Designing a nanobody against the UPF0398 protein LCK_00599

How does a binder cover a surface that is partly oily and partly charged? This mostly helical site on LCK_00599, a UPF0398 protein from Leuconostoc citreum, mixes nonpolar side chains with polar groups that need new partners when water is displaced.

The target, possibly one domain of the protein: MSRLWITGYRSYEIGTFGDKDPKILVMKYAIKQLVRQQLENGLEWVLTGGQLGVEQWTIEVVLALKKDWPMLKVAMMLPFEDFGSQWQPNSQSKLQVLKQGVDFVDSVSHATYQGPGQLQNYQAFMLNHTDAALLFYDPEFEGKAKYDYKIIQQHQRKTPYPLTLIDMDQLQDYATTYSEQQAENDFFE

The starting nanobody: QLQLVESGGGLVQAGGSMRLSCAASRNSAFNWMGWHRQAPGKQRELVAKISSGGTDYADSVKGRFTISRDNTKNTVYLQMNSLKVEDTAVYYCAAALLFSGREYWGQGTQVTVSS

Modelled complex:
């Protein structure tokens, strides 16, 4: 598989308290491990959006991985032209920094926000330009990624499209592994 | 299967000190770990809780009890100073998983404060 769509929870949906929150560290660790596994399987492009949470964390992780995997590329696809324009100033600044760092950035709709049709067109674009998805979402802990989960399932009825779904139990497994790895690093210092 | 195991309870004179320990049976990432207690004929109440956001104490124990955590051993401690007869209770360790929020509880340890 050469093109992977990564998306999931917004940062505010999982109760993060600042940039050093352990949930953020574990989520980035999980994204890193999962992307590294796919690099061994021919991954060339990660496609994601600019949304707070999993999407932005994915960009940060992939940009760091490119040092060791220079052929790995990341695209930020946005649903419309004024995406993020109503966020707090610090969040808007971070989005601009990420836009400048990715290999490709564009909006699927070249108009400002006009309604949910633009979001549906965005999802169709992402499905049509990727071979598989990695989704950080648990149906028992609802968030806005429920719409991505639904459209991916509908797409899977029509064509083979692998979905890796990382639910809360799997995130907890990553948290345990991350904690063990950090304890080992502290021991050898 | 993950279990929380308490130790350190027993009999102590009023004004004395005691330290409770609680260890998880395997390394797990917890959102919070803490202590609750239940005196005879009363409802279980929070005593102290520790998370990445800090510590929280019941008003009745502030300044006398200190919760601390050793993340490398997945262990939480409750240092209890200036003990009073009113502190007599079964003390339960509790923890919640980082992402799922599933709660685990220990079997409890008796603390008895004699006058």

All structures and outcomes here are computed, with no experiment behind them. Numbering is sequential along each chain and follows no antibody scheme. Each mutant is made from, and compared with, the baseline, meaning the best design so far.

1. What do N31E, S52Y and F99W do together? The mutant ranks about level with the start, which remains the baseline. Glu31 turns a glancing contact with target Lys23 into a salt bridge, and Tyr52 extends the packing at target Pro22 to Phe17, Lys20 and Asp21. Trp99 occupies much the same nonpolar patch as Phe99, gaining target Ile14 and Met27 but losing Ala175. The wider contact brings no net benefit.

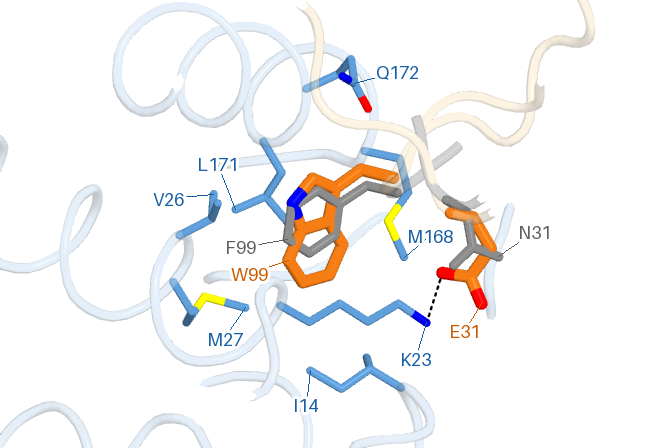
F99W and N31E near target Lys23, Val26 and Met168, with old side chains gray, new ones orange and target residues blue. In every panel, a dashed line is a polar contact in that particular model; only those that persist from model to model count as bonds in the text.

2. How do S28Y and A29G fare in CDR1? They score about the same as the baseline and are set aside. Tyr28 lies against target Thr176, which serine only grazed, and takes over Ala29's backbone hydrogen bond to target Gln172. Gly29 bonds to target Ser179, while alanine's packing on Ala175 disappears, so gains and losses may cancel.

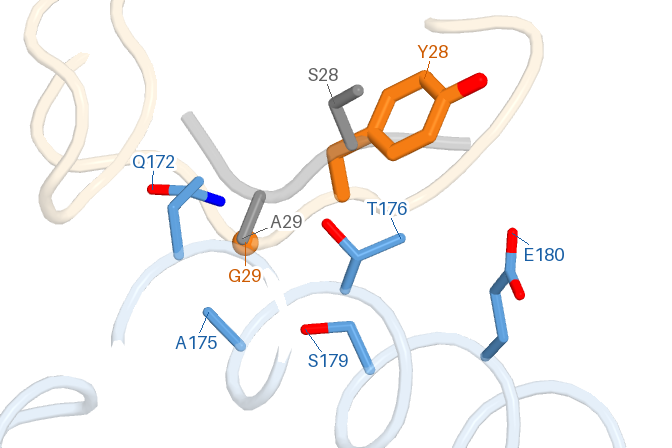
A29G and S28Y near target Gln172, Ala175, Thr176 and Ser179.

3. What about S28D with L97H? This mutant ranks worse and is dropped. Asp28 gains a hydrogen bond to target Thr176, and His97 rests on target Gln172 as leucine did. Taking water from these more polar groups may be costly, but neither mutation is tested alone.

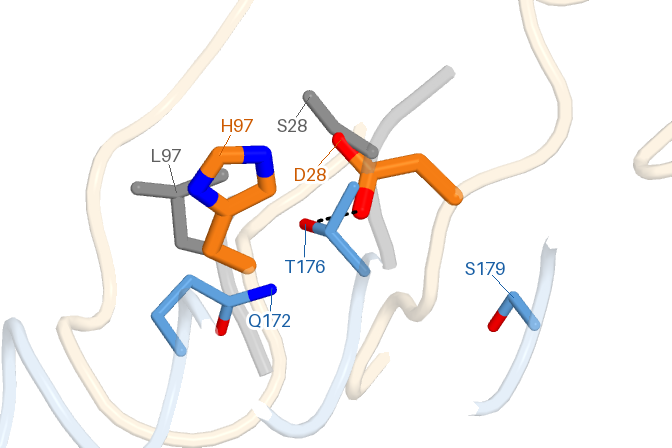
S28D and L97H with target Gln172, Thr176 and Ser179.

4. What does S100K do in CDR3? It scores slightly above the baseline and is carried forward. Ser100 only brushed the target, whereas lysine lies along target Met168 and Asp169 and forms a salt bridge with the latter. Its length probably brings a polar tip within reach of the carboxylate.

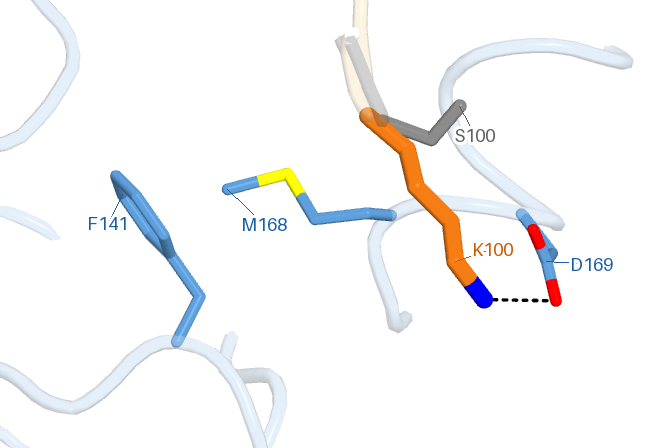
S100K with target Phe141, Met168 and Asp169.

5. How does A29M compare? It ranks about the same, so Ala29 stays. Methionine reaches target Pro22, Val26 and Tyr178, suitable company for a nonpolar chain. However, alanine's backbone bond to target Gln172 and its packing on Ala175 go, in what looks like an even trade.

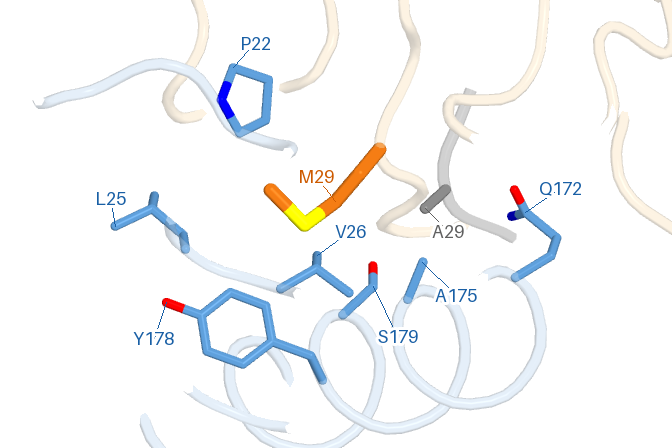
A29M among target Pro22, Val26, Ala175 and Tyr178.

6. What follows from K100H? The mutant scores level with the baseline, which keeps lysine. His100 still lies against target Met168 and Asp169, with a hydrogen bond replacing the salt bridge. Reaching Asp169 may matter more than carrying a full charge.

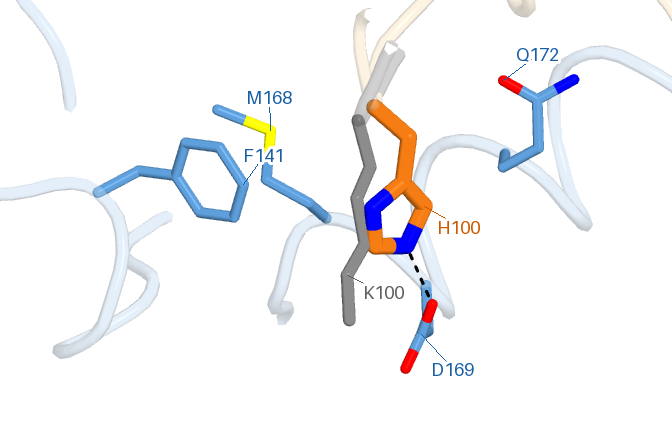
K100H beside target Met168, Asp169 and Gln172.

7. What happens with S52Y, L98V and F99S? They are predicted to destabilize the complex greatly and are discarded. In the baseline, Ser52 meets target Pro22, Leu98 covers Pro22 and Lys23, and Phe99 nestles among target side chains including Val26, Met168 and Leu171. The mutant cannot be placed reliably. Stripping nonpolar bulk from CDR3 is a plausible cause, though the mutations' effects cannot be separated.

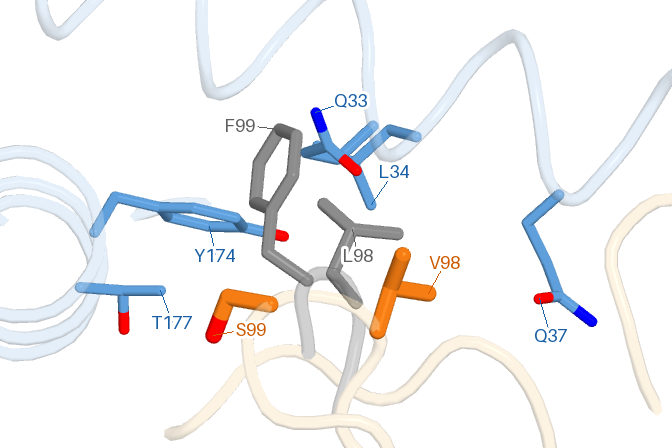
F99S and L98V, with the old binder laid onto the new pose, near target Gln33, Leu34 and Tyr174.

8. And L98W alone? It ranks far worse, so leucine stays. Leu98 fits against target Pro22 and Lys23 while its backbone bonds to Gln172. With tryptophan the binding geometry is uncertain, suggesting that the broad, rigid ring does not fit this space.

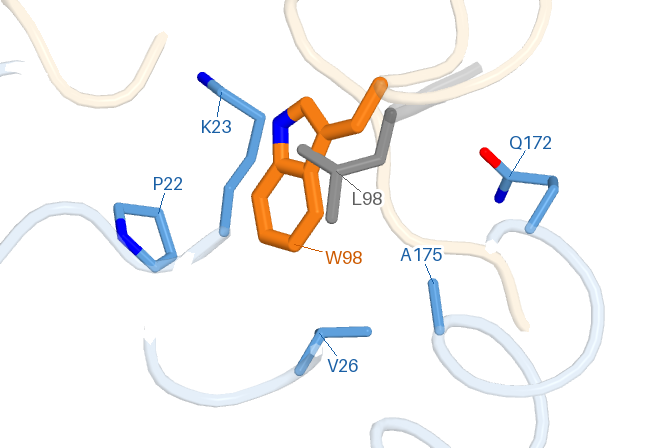
L98W near target Pro22, Lys23 and Gln172.

9. Where do S28F, A29Q and F30I leave the design? It scores below the baseline and is not kept. Previously Ser28 skimmed the target, Ala29 held target Gln172 and Ala175, and Phe30 had no lasting contact. The new pose is too uncertain for contacts to explain the decline.

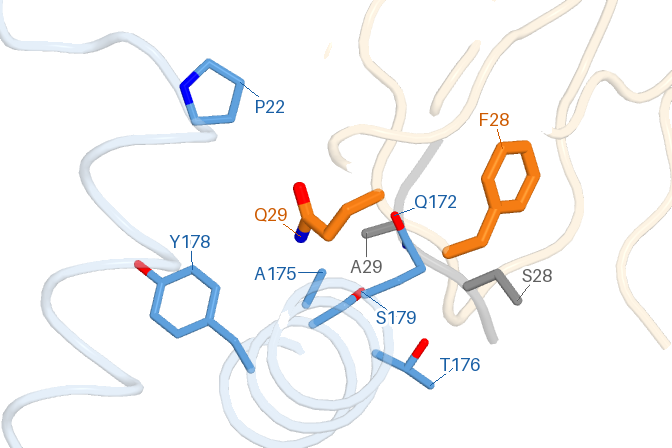
A29Q and S28F near target Gln172, Ala175 and Thr176.

10. What comes of combining S28Y, A29G and N31E? This mutant ranks far better and becomes the baseline, with Lys100 still in place. Unlike the loosely engaged serine, Tyr28 lies on target Thr176 and makes backbone hydrogen bonds to Gln172 and to Thr176's main chain. Gly29 gives up alanine's hold on target Gln172 and Ala175, perhaps letting the loop settle differently. Glu31 forms a salt bridge with target Lys23, and binder Arg26 gains one with target Glu180, plus packing on Thr176 and Glu180. All three mutations appeared in neutral mutants earlier, so context seems to matter.

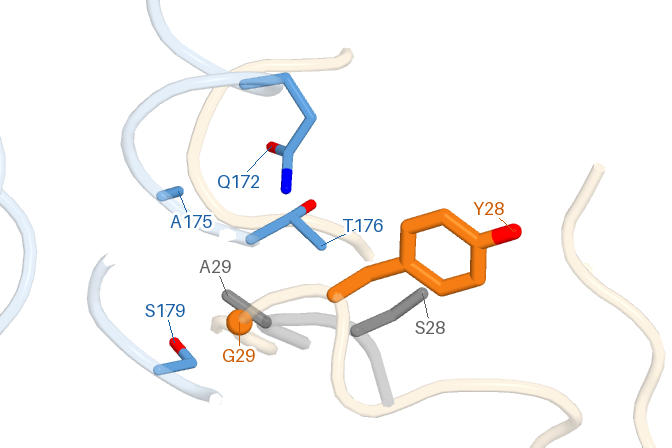
S28Y and A29G beside target Gln172, Ala175, Thr176 and Ser179.

11. What is the effect of K100Q? The ranking hardly moves, and Lys100 is retained. Glutamine still leans on target Gln172 and swaps the salt bridge to Asp169 for a hydrogen bond. As with histidine, a polar group with enough reach appears sufficient.

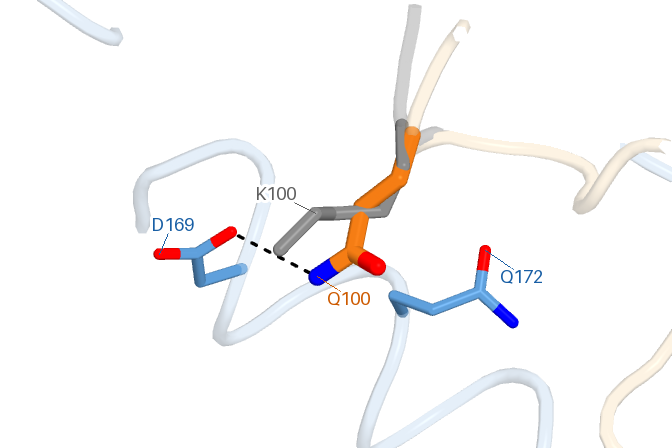
K100Q with target Asp169 and Gln172.

12. How do G53A and A96G perform? They score below the baseline and are left behind. Neither position touches the target consistently, before or after. Binder Tyr28 loses its bond to the main chain of target Thr176, so moving a flexible glycine from CDR2 to CDR3 may act indirectly through loop shape.

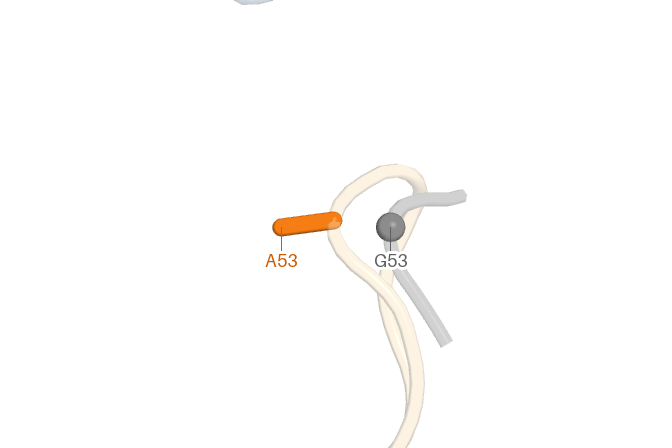
G53A, with no target residue close enough to be drawn.

13. What do N27Y, G29N and L97T bring? The set is predicted to destabilize the complex substantially and is rejected. Tyr27 reaches target Ala183 but lacks asparagine's hydrogen bond to the Ser179 backbone. Asn29 engages target Pro22 and Ser179 where glycine made only light contact, and Thr97 stays against target Gln172. Binder Tyr28 loses its backbone bond to Gln172, hinting that the new contacts displace CDR1.

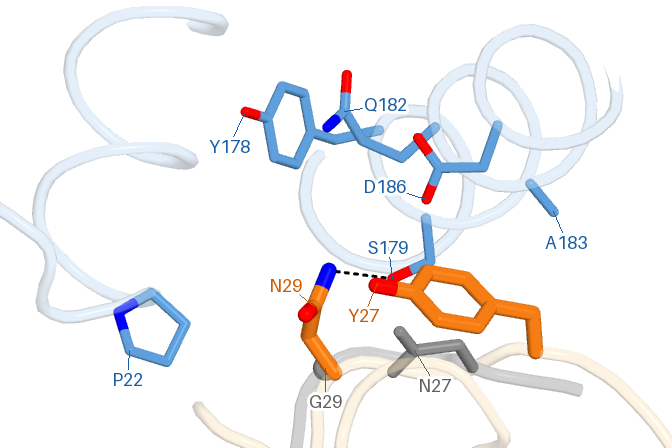
N27Y and G29N, with the old binder laid onto the new pose, near target Pro22, Ser179 and Ala183.

14. What does the reversion E31N show? It scores about even with the baseline, which keeps Glu31. The salt bridge to target Lys23 fades to a faint contact, so it seems to add little. That points to S28Y and A29G for the gain in mutant 10. Since this design differs from mutant 2 only by Lys100, the pair apparently depends on position 100.

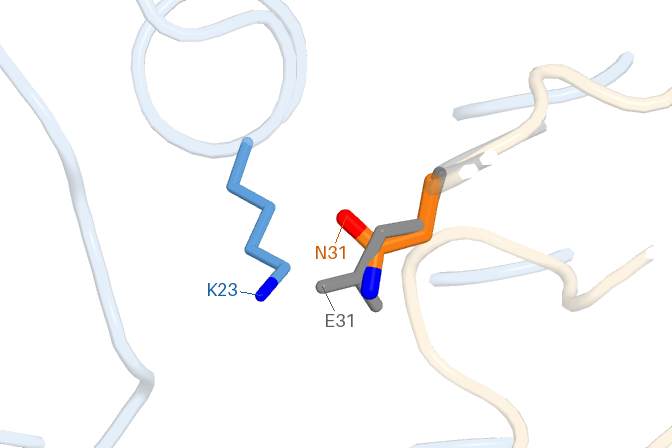
E31N beside target Lys23.

15. How does CDR1 respond to N27L, Y28N and G29T? The mutant ranks far worse and goes no further. Leu27 touches target Ala183 but cannot make asparagine's side-chain bond to Ser179, and Asn28 loses tyrosine's hold on target Gln172 and Thr176. Thr29 engages target Pro22 and Ser179, much as Asn29 did. Again, contacts added at position 29 seem unable to offset those lost nearby.

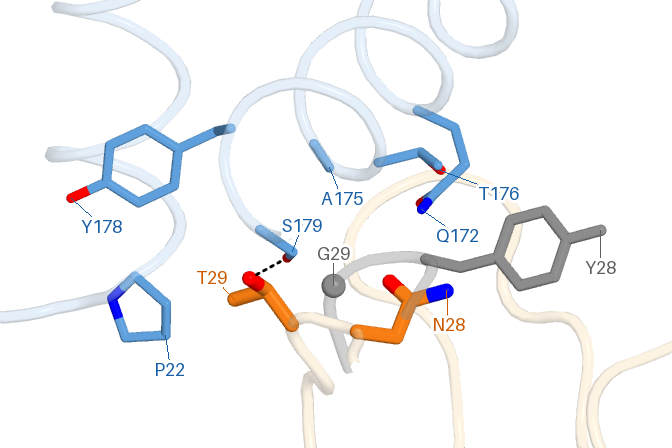
Y28N and G29T near target Pro22, Gln172, Thr176 and Ser179.

16. What does the reversion K100S show? It scores far below the baseline, so lysine remains. Serine loses the salt bridge to target Asp169 and the packing on Gln172, while binder Arg26 loses its bridge to target Glu180. The penalty exceeds the slight gain in mutant 4, suggesting that CDR3 now supports the arrangement of CDR1.

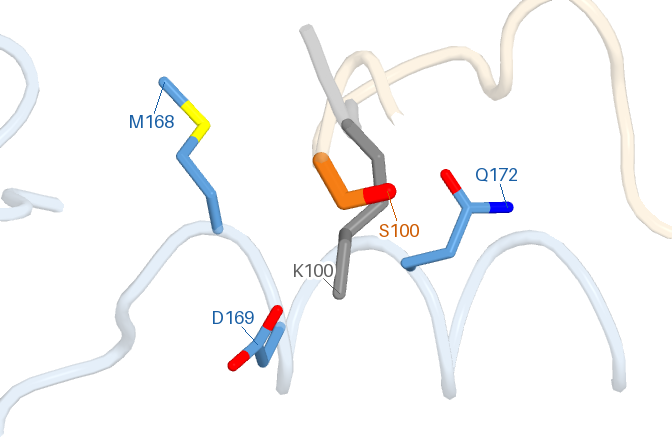
K100S with target Met168, Asp169 and Gln172.

17. How does E103I fare? It ranks alongside the baseline and is not adopted. Neither glutamate nor isoleucine makes lasting contact with the target here, which may be why removing the charge matters little.

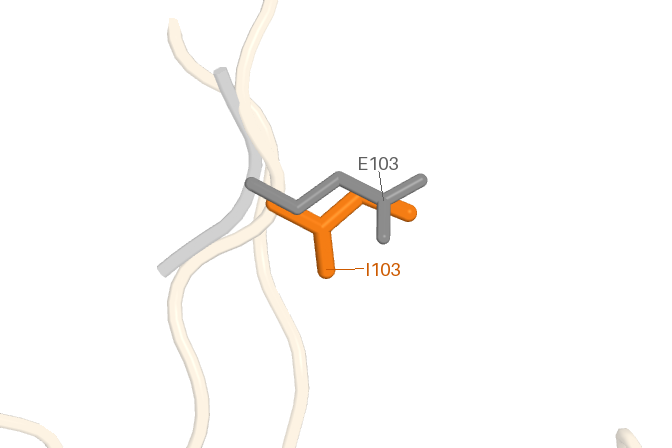
E103I, with no target residue near enough to be drawn.

18. What happens with G101S and E103T? They are predicted to stabilize the complex, and both are kept. Ser101 rests against target Phe141, where glycine had no persistent contact, while position 103 stays off the interface. The added contact is a plausible cause, but neither mutation is tested alone. Binder Arg26 loses its packing yet keeps its salt bridge.

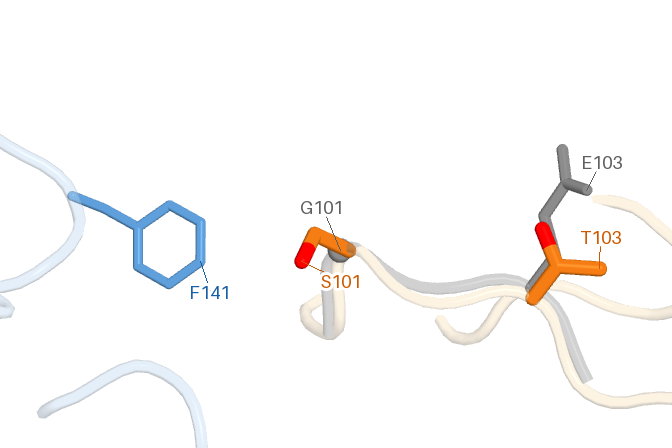
G101S and E103T with target Phe141.

Mutant 18 is the best design overall. It carries S28Y, A29G, N31E, S100K, G101S and E103T, ranks far better than the start, and has a confidently predicted interface.

Its sequence: QLQLVESGGGLVQAGGSMRLSCAASRNYGFEWMGWHRQAPGKQRELVAKISSGGTDYADSVKGRFTISRDNTKNTVYLQMNSLKVEDTAVYYCAAALLFKSRTYWGQGTQVTVSS

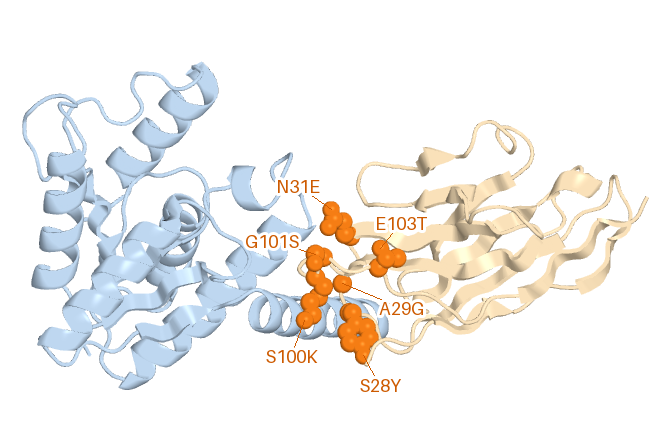
The whole final complex, with the target pale blue, the binder pale orange and side chains that differ from the start as orange spheres.

What does this target want from a binder? The predictions favor a nonpolar CDR3 core, with Leu98 over target Pro22 and Lys23, an aromatic ring at 99 among target Val26, Met168 and Leu171, and both backbones bonded to target Gln172. Position 100 does best with a polar side chain that reaches target Asp169, and lysine, histidine and glutamine compare similarly. Ser101 beside target Phe141 is favored when introduced with Thr103.

In CDR1, the predictions favor Tyr28 with Gly29 once position 100 is engaged, flanked by Asn27 bonding to target Ser179 and Arg26 pairing with target Glu180. Glu31's salt bridge appears optional. They disfavor tryptophan at 98, serine at 100, and combinations that shrink 98 and 99 or trade CDR1's existing hydrogen bonds for other contacts.